# Shaping an antibody against RNA polymerase subunit delta

Our target is the delta subunit of DNA-directed RNA polymerase from Mycoplasmatota, possibly just one domain of it. The site we look at is a mostly helical surface, bordered by a loop and short strands.

Here is the target: MKTMVDVAIEYLNSHGQDNFENIFTAVKKEFQEKWQNEAKKNNLTMEEILVKKTGEFYKLLTVYAKFTHLGNNEWDLSYIEK

And here is the starting antibody Fv, heavy chain first: VH: QVQLVQSGAEVKKPGSSVKVSCKASGGSSDDLLISWVRQAPGQGLEWMGWIYLGLGQTNYAQKFQGRVIITADESSNTAYMELNSLKSEDTAVYYCAKATIYVDLGPQISATFVISIWGQGTMVTVSS VL: DIVLTQTPLSLPVSLGDQASISCRSSQSVVNSHVKQLPHWYLQKPGQSPKLLIYKVSNRFSGVPDRFSGSGSGTDFTLKISRVEAEDLGVYFCSQVSLSGRVTFGAGTKLELK

A model of the two together, with the target as the first chain:
């Protein structure tokens, strides 16, 4: 099963360095239905679930060695892990 | 609340290795980030690296890259720090400490690490 | 890597004095979106460090309100409005770099005259 990290790696491989918002837009497209279902199940609005997922995804970018923060919320894959 | 209990003091010879353990108990979550910080006698705090137990991701201070290995056993919530090729200047108290990553969703999204809970420390003495 | 410069390195006080400790971050990290907001720790003699203030100005649980933090940009301050005997020890500031690496200042020893 594809994870948010997998989608981000695929995105950065094909588009190169990009801004967090663009990377997360690709992640949102992949998981939109799953997250809509999760929101219904947990009695949350889509806005509330997106706030949660935004924070979770940013934490993953921060802790995974595969990602490098280049400043001003521009991200790329790390050369060491590529 | 999380408690961190470290293994006991060690006396080592130059050239050898030491492995210090840090068991986390209380609290819960795969979201356990453990930092290792040392303090030589009368000196300040020196960060060595961290491990994010749930993901196995590590980050090492450049000074220790190649000499330190930080590992974890998720089943026992225990982190380990192994320091190789010991020298007398490695004599220090070695702390493990729990950190949390906070994401700020303000106008510009950002993250910070907050070290909140410290273990009791493990004295490692390196002498001939 | 980030360099944190603490001043003073030693701060002699009398009980009841106000104390002020400075932490300055190197300019190379100002443009970071990995949050560079410093945290403050107190290490009492013979003890492990303990968190006092996180993200510049937030007191950790159980920390008295005589401790306050402030600052922005690269310049940050910890203040103690009325020093008590239990406040003596070494104060460290800390930050995290873009690469997730932790840095500590050299420490400020708060001690009796």
């Amino acid at each position: 099963m594809k994870t948010m990290v997998d989608v981000a790696i695929e995105y950065l491989n094909s588009h190169g360095q990009d801004n967090f918002e663009n990377i997360f837009t690709a992640v949102k497209k992949e998981f939109q239905e799953k997250w809509q279902n999760e929101a219904k199940k947990n009695n949350l609005t889509m806005e509330e679930i997106l706030v949660k997922k935004t924070g979770e995804f940013y934490k993953l970018l921060t802790v995974y060695a595969k990602f490098t923060h280049l400043g001003n919320n521009e991200w790329d894959l790390s050369y060491i892990e590529k | 609340q999380v408690q961190l209990v470290q293994s006991g003091a060690e006396v080592k010879k130059p050239g050898s290795s030491v492995k210090v353990s840090c068991k986390a108990s209380g609290g819960s979550s795969d979201d356990l980030l453990i930092s290792w910080v040392r303090q030589a006698p009368g000196q300040g705090l020196e960060w060595m690296g961290w491990i994010y137990l749930g993901l196995g991701q590590t980050n090492y201070a450049q000074k220790f890259q190649g000499r330190v290995i930080i590992t974890a056993d998720e089943s026992s919530n225990t982190a380990y720090m192994e320091l190789n090729s010991l020298k007398s200047e490695d004599t220090a108290v070695y702390y493990c400490a729990k950190a949390t990553i906070y994401v700020d969703l303000g106008p510009q999204i950002s993250a910070t690490f907050v070290i909140s809970i410290w273990g009791q420390g493990t004295m490692v003495t390196v002498s001939s | 890597d980030i360099v944190l410069t603490q001043t003073p390195l030693s701060l002699p006080v009398s009980l009841g004095d106000q104390a002020s400790i400075s932490c300055r971050s190197s300019q190379s990290v100002v443009n970071s979106h990995v949050k560079q907001l410093p945290h403050w720790y107190l290490q009492k003699p013979g003890q492990s460090p303990k968190l006092l203030i996180y993200k510049v100005s937030n007191r950790f649980s159980g920390v008295p309100d005589r401790f306050s933090g402030s600052g922005s940009g690269t310049d940050f301050t910890l203040k103690i409005s009325r020093v008590e005997a239990e406040d003596l020890g070494v104060y460290f500031c800390s930050q995290v770099s873009l690469s997730g690496r932790v840095t500590f200042g050299a420490g400020t020893k708060l001690e009796l005259k």

Residues are numbered sequentially along each chain, not by an antibody scheme. Every structure and outcome here is a computer prediction, with nothing measured at the bench. At each step we compare a variant with the working design, the best one so far.

## 1. Light-chain position 100

We begin with G to K at position 100, in the light chain's third loop. The glycine has no lasting contact with the target.

Predicted affinity decreases, so we keep the starting design. The lysine reaches target T62, but heavy-chain I109 loses its backbone hydrogen bond to target N73. The new contact may not repay that loss.

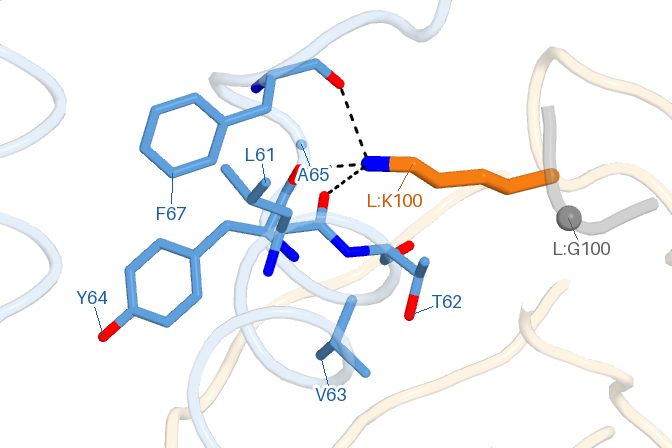
Light-chain G to K at position 100 near target T62 and V63, with the old residue gray, the new one orange and the target blue. These views use one predicted model apiece and draw its polar contacts as dashes; a bond that most other predictions lack is treated as absent in the text.

## 2. Heavy-chain positions 103 and 111

Now take V to Y at position 103 and A to M at position 111, both in the third heavy-chain loop. The valine lies against target G55, Y58 and K59, and the alanine against Y58.

The pair is predicted to impair binding severely. The variant cannot be placed reliably on the target, so its contacts are unknown. Plausibly, at least one larger side chain lacks room against the helix.

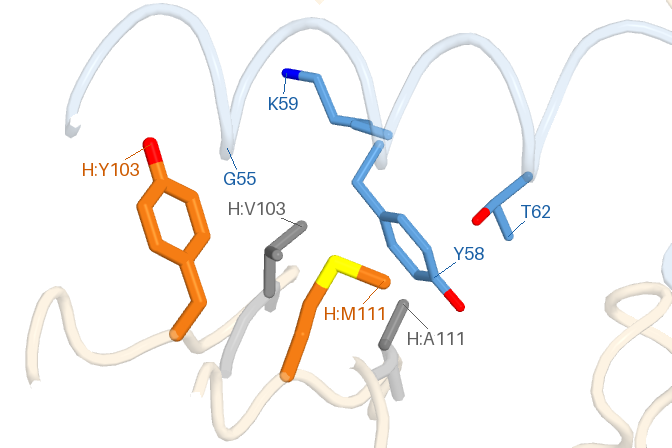
Heavy-chain V to Y at position 103 and A to M at position 111, overlaid on the earlier pose near target G55, Y58 and K59.

## 3. Heavy-chain position 109

Next is I to Y at position 109. The heavy-chain isoleucine touches target F20 and Y58, and its backbone hydrogen-bonds to N73.

This scores below the working design. Tyrosine keeps both aromatic neighbors and adds target T54, while the backbone bond moves to Y58. Heavy-chain L105 shifts from target V51 toward G55, suggesting that the bulky ring pushes the loop into a poorer fit.

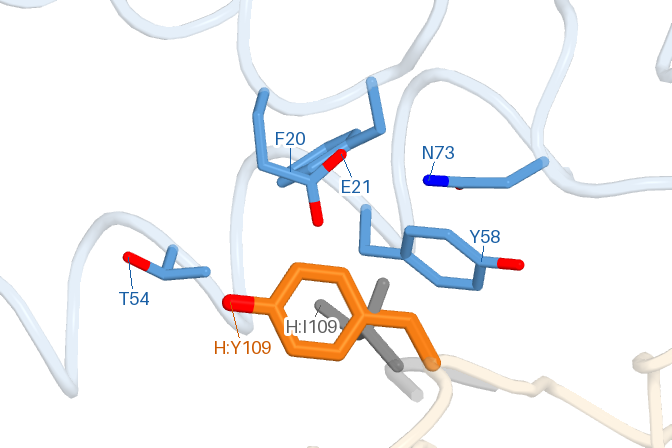
Heavy-chain I to Y at position 109, with target F20, T54, Y58 and N73.

## 4. Light-chain positions 98 and 100

Here the light chain takes L to E at position 98 and G to K at position 100. The leucine rests on target H69, and the glycine has no partner.

Predicted affinity increases, and both swaps enter the working design. The glutamate only grazes H69, while the lysine hydrogen-bonds to the backbone of target T62. Light-chain H33 gains a hydrogen bond to H69, and heavy-chain I109 moves its backbone bond from target N73 to Y58. Since lysine alone did poorly, replacing the leucine probably permits an arrangement in which it is useful.

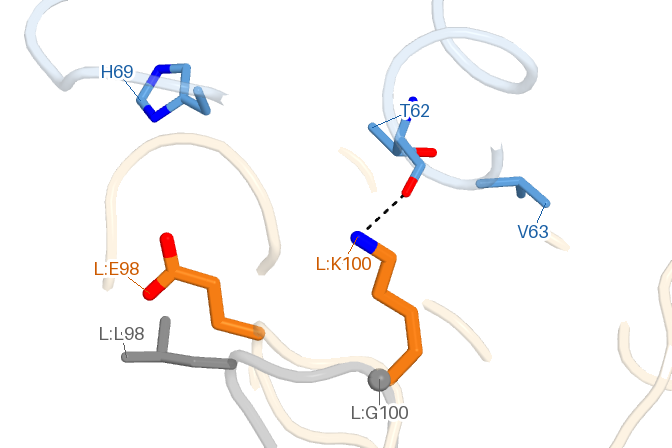
Light-chain L to E at position 98 and G to K at position 100 near target T62, V63 and H69, with the old binder overlaid on the new pose.

## 5. Heavy-chain positions 31 and 55

Consider D to T at position 31 with L to F at position 55. In the first heavy-chain loop, the aspartate forms a salt bridge with target K59. In the second, the leucine touches Y64.

The variant scores below the working design. Phenylalanine still meets Y64, but the neutral threonine leaves K59 behind. The missing charge pair is the likelier cause, though this step cannot separate the swaps.

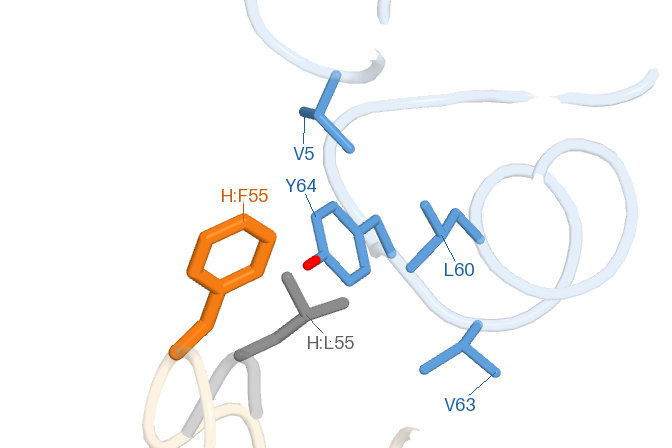
Heavy-chain L to F at position 55, with target L60, V63 and Y64.

## 6. Heavy-chain position 57 and light-chain position 32

We pair heavy-chain Q to K at position 57 with light-chain S to T at position 32. The glutamine sits against target A65, and the serine brushes H69.

Predicted affinity decreases sharply. Neither new residue holds on to the target. A charged lysine may suit the loop around A65 less well than a neutral amide, but the threonine could also contribute.

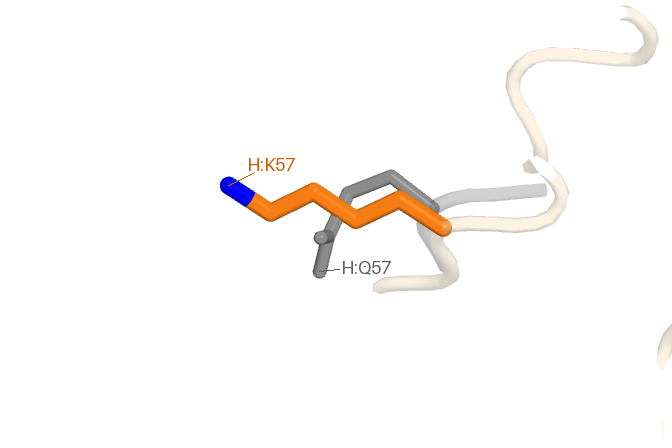
Heavy-chain Q to K at position 57, with the old binder overlaid on the new pose and no target residue near enough to show.

## 7. Heavy-chain positions 109 and 110

Back in the third heavy-chain loop, we try I to L at position 109 and S to W at position 110. The isoleucine touches target F20 and Y58, while the serine just skims Y58.

This scores far below the working design. Leucine preserves the isoleucine's contacts, and tryptophan still only skims Y58. Meanwhile, heavy-chain V103 loses target G55. Bulk with little to rest against may distort the loop, although leucine's different branching could matter too.

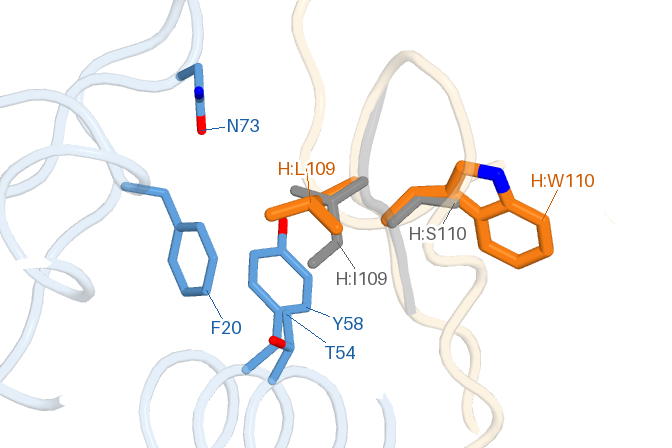
Heavy-chain I to L at position 109 and S to W at position 110, with target F20, T54 and Y58.

## 8. Heavy-chain positions 55 and 105

The swaps here are L to F at position 55 and L to A at position 105. The first heavy-chain leucine touches target Y64, and the second covers V51 and T54.

Together they are predicted to impair binding. Phenylalanine reaches L60 as well as Y64, but alanine falls short of the target. Uncovering that stretch of helix may cost more than the ring adds.

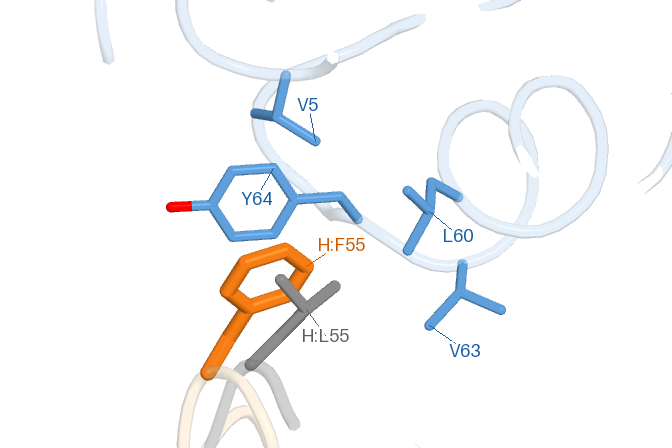
Heavy-chain L to F at position 55, beside target V5, L60 and Y64.

## 9. Heavy-chain position 101 and light-chain position 33

Now we combine heavy-chain I to Y at position 101 with light-chain H to Q at position 33. The isoleucine leans on target K59. The histidine touches H69 and W75 and hydrogen-bonds to H69.

We see a large decrease in predicted affinity. Tyrosine adds contact with target V63 and a hydrogen bond to T62. Glutamine stays beside H69 and makes a backbone hydrogen bond with Y58, but loses W75. Heavy-chain I109 and F113 also give up interactions, so the new bonds seem to come at the expense of the surrounding fit.

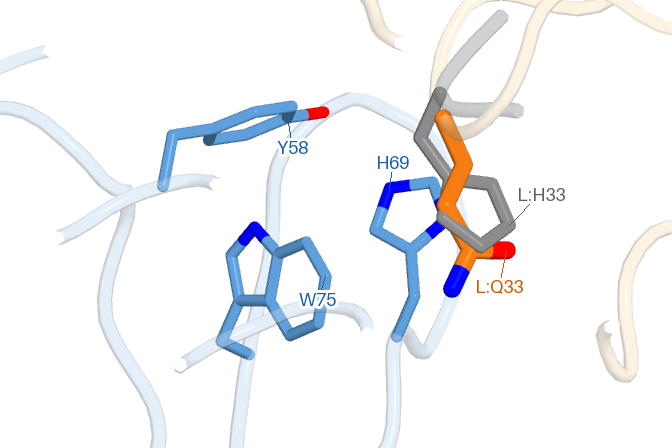
Light-chain H to Q at position 33, with target Y58, H69 and W75.

## 10. Heavy-chain position 55 and light-chain position 98

Take heavy-chain L to I at position 55 and light-chain E to S at position 98. The leucine touches target Y64, and the glutamate grazes H69.

Predicted affinity is essentially unchanged, and the working design stands. Isoleucine keeps Y64, while serine has no target partner. This suggests that the benefit in step 4 owes more to removing leucine than to adding a negative charge.

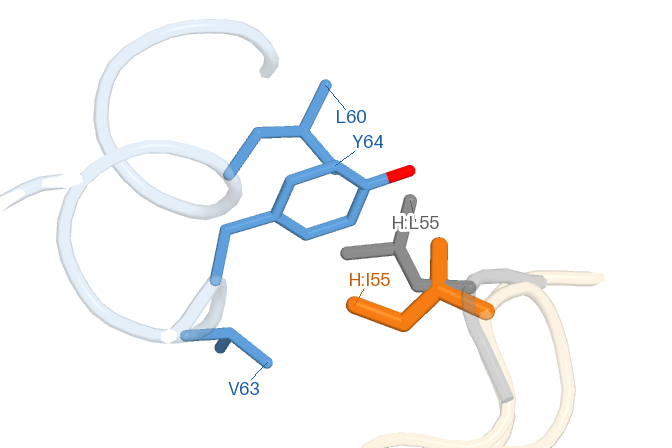
Heavy-chain L to I at position 55, with target L60, V63 and Y64.

## 11. Heavy-chain position 31

This time D to T at position 31 comes alone. Recall that this heavy-chain aspartate pairs with target K59.

The swap is predicted to impair binding. Threonine makes no lasting contact, and nothing else changes at the interface. That points to the salt bridge, whose loss could also account for step 5.

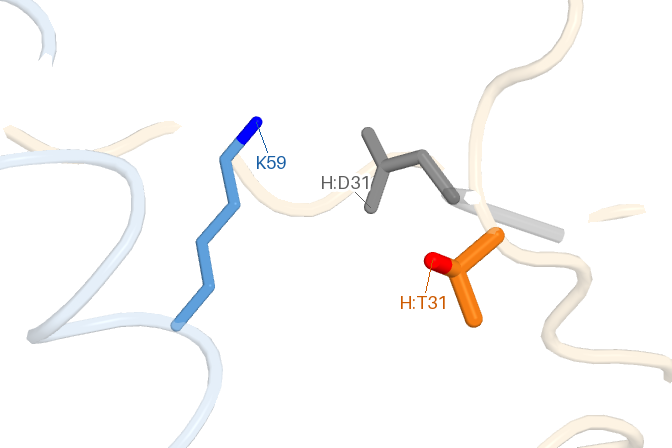
Heavy-chain D to T at position 31, next to target K59.

## 12. Heavy-chain position 116

We move to S to D at position 116, near the end of the third heavy-chain loop. The serine does not engage the target.

The variant scores above the working design and replaces it. Aspartate does not engage the target either, so contacts offer no explanation. An effect on loop shape or overall charge is possible.

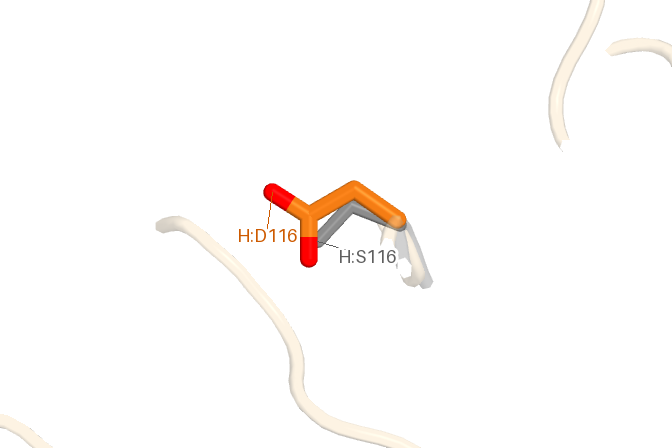
Heavy-chain S to D at position 116, with no target residue near enough to show.

## 13. Heavy-chain position 99 and light-chain position 36

Next come heavy-chain A to E at position 99, at the base of the third loop, and light-chain Q to P at position 36, in the first loop. Neither old residue holds a target contact.

The pair is predicted to improve binding, and we carry both forward. Both new residues stay off the target, but light-chain K100 now also rests against target T62. The effect is presumably indirect, and we cannot assign it to either swap.

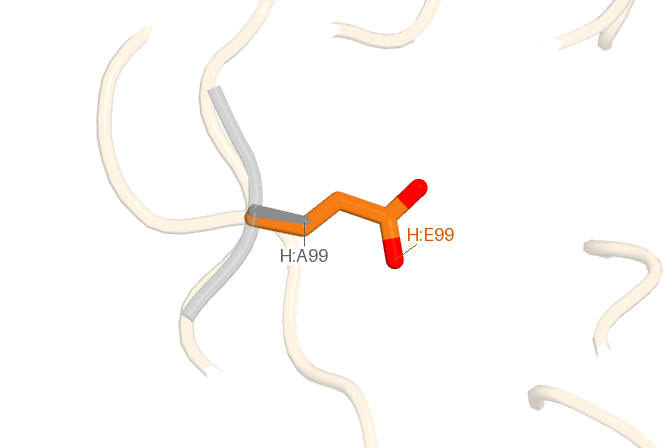
Heavy-chain A to E at position 99, with no target residue in range.

## 14. Heavy-chain position 54 and light-chain position 100

Here we have heavy-chain G to E at position 54 and light-chain K to G at position 100. The glycine has no target partner, while the lysine touches target T62 and hydrogen-bonds to its backbone.

Predicted affinity decreases. Neither replacement engages the target. Glycine has no side chain to reach T62, which makes losing the lysine the probable cause.

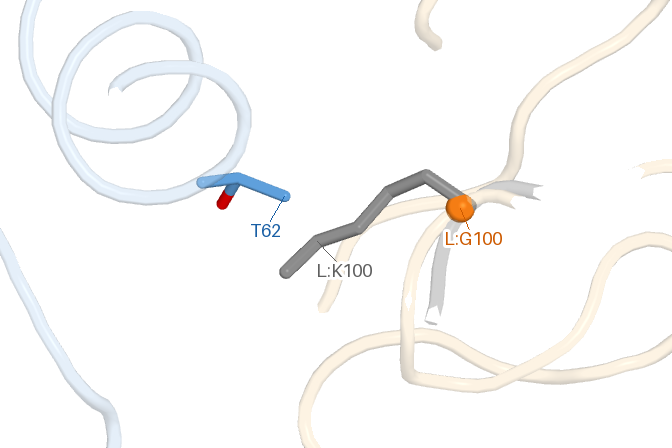
Light-chain K to G at position 100, beside target T62.

## 15. Heavy-chain position 54 and light-chain position 36

Now heavy-chain G to E at position 54 comes with light-chain P to M at position 36. Neither old residue has a lasting target contact.

This scores about level with the working design, which we keep. The new residues also stay clear of the target. Unless their effects cancel, both are tolerated, which strengthens the case for the lysine in step 14.

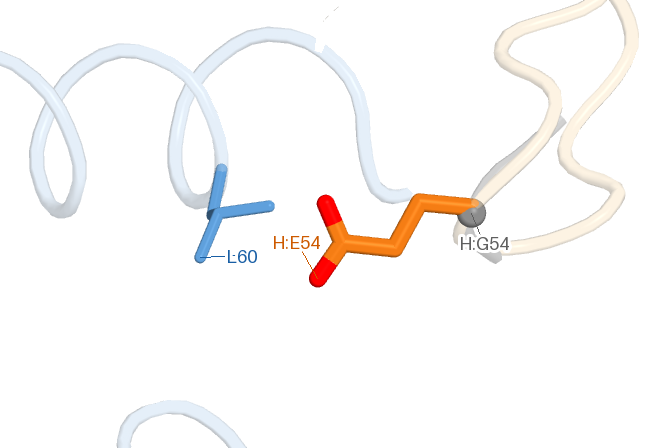
Heavy-chain G to E at position 54, near target L60.

## 16. Heavy-chain positions 55 and 113

Consider L to V at position 55 and F to L at position 113. In the working design, the heavy-chain leucine touches target L60 and Y64, and the phenylalanine covers T62 and V63.

Predicted affinity decreases steeply. Valine keeps only Y64, the new leucine hardly reaches T62, and heavy-chain Y52 loses target L60. Both side chains shrink, probably leaving this largely nonpolar patch underfilled.

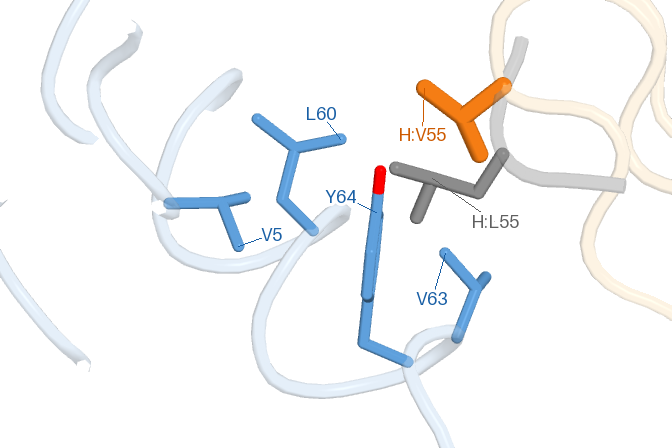
Heavy-chain L to V at position 55, with target L60, V63 and Y64.

## 17. Heavy-chain positions 52 and 109

We try Y to I at position 52 and I to V at position 109. The heavy-chain tyrosine lies across target L60 and V63, and the isoleucine meets F20 and Y58.

The result scores far below the working design. Valine retains its predecessor's contacts, but the isoleucine at position 52 keeps only V63. Heavy-chain W50 loses V63, and L55 loses L60. The tyrosine ring may support this whole cluster, though the smaller valine could share the blame.

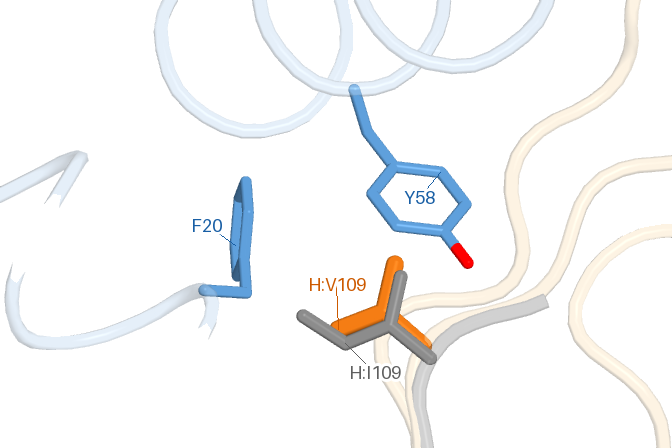
Heavy-chain I to V at position 109, with target F20 and Y58.

## 18. Heavy-chain positions 31 and 105

Take D to E at position 31 and L to F at position 105. The heavy-chain aspartate pairs with target K59, and the leucine covers V51 and T54.

Predicted affinity holds about steady, so neither swap is kept. Glutamate preserves the salt bridge, although it approaches the like-charged target E56. Phenylalanine keeps T54 and trades V51 for G55. Each seems to fill its predecessor's role.

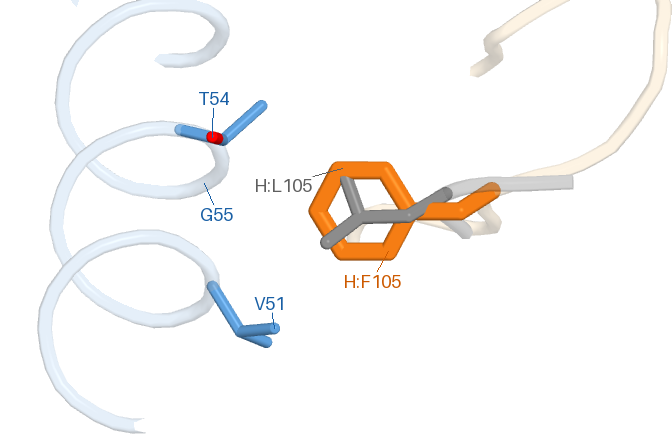
Heavy-chain L to F at position 105, with target V51, T54 and G55.

## What this target wants

The best design is the one from step 13, and it scores far above the start, with a confidently predicted interface. It carries heavy-chain E99 and D116 and light-chain P36, E98 and K100.

Here is its sequence: VH: QVQLVQSGAEVKKPGSSVKVSCKASGGSSDDLLISWVRQAPGQGLEWMGWIYLGLGQTNYAQKFQGRVIITADESSNTAYMELNSLKSEDTAVYYCAKETIYVDLGPQISATFVIDIWGQGTMVTVSS VL: DIVLTQTPLSLPVSLGDQASISCRSSQSVVNSHVKPLPHWYLQKPGQSPKLLIYKVSNRFSGVPDRFSGSGSGTDFTLKISRVEAEDLGVYFCSQVSESKRVTFGAGTKLELK

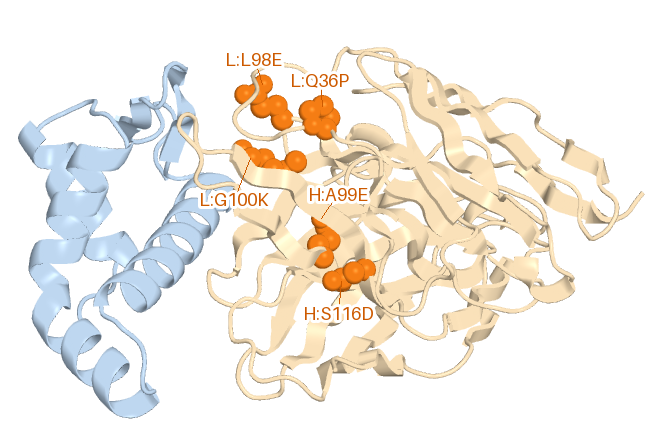
The final complex, with the target pale blue, the antibody pale orange and the changed side chains as orange spheres.

The predictions favor close nonpolar packing along the target's helix. Heavy-chain W50, Y52, L55 and F113 together cover target L60, T62, V63 and Y64, and appear to need their bulk. Heavy-chain I101, V103, I109 and A111 fit around target Y58 and K59 with small or medium aliphatic side chains, while position 105 seems to need a sizable hydrophobic one near target T54.

Around that core, the predictions favor an acid at heavy-chain position 31 for target K59, glutamine at heavy-chain position 57 by target A65, and histidine at light-chain position 33 by target H69 and W75. Lysine at light-chain position 100 suits the backbone of target T62, provided a polar residue replaces light-chain L98. Swaps away from the contact surface can also help, as heavy-chain D116 suggests.

Much of this evidence comes from paired swaps, but the predictions consistently disfavor removing the salt bridge, shrinking the hydrophobic cluster, and crowding large rings into the snug positions around target Y58 and K59.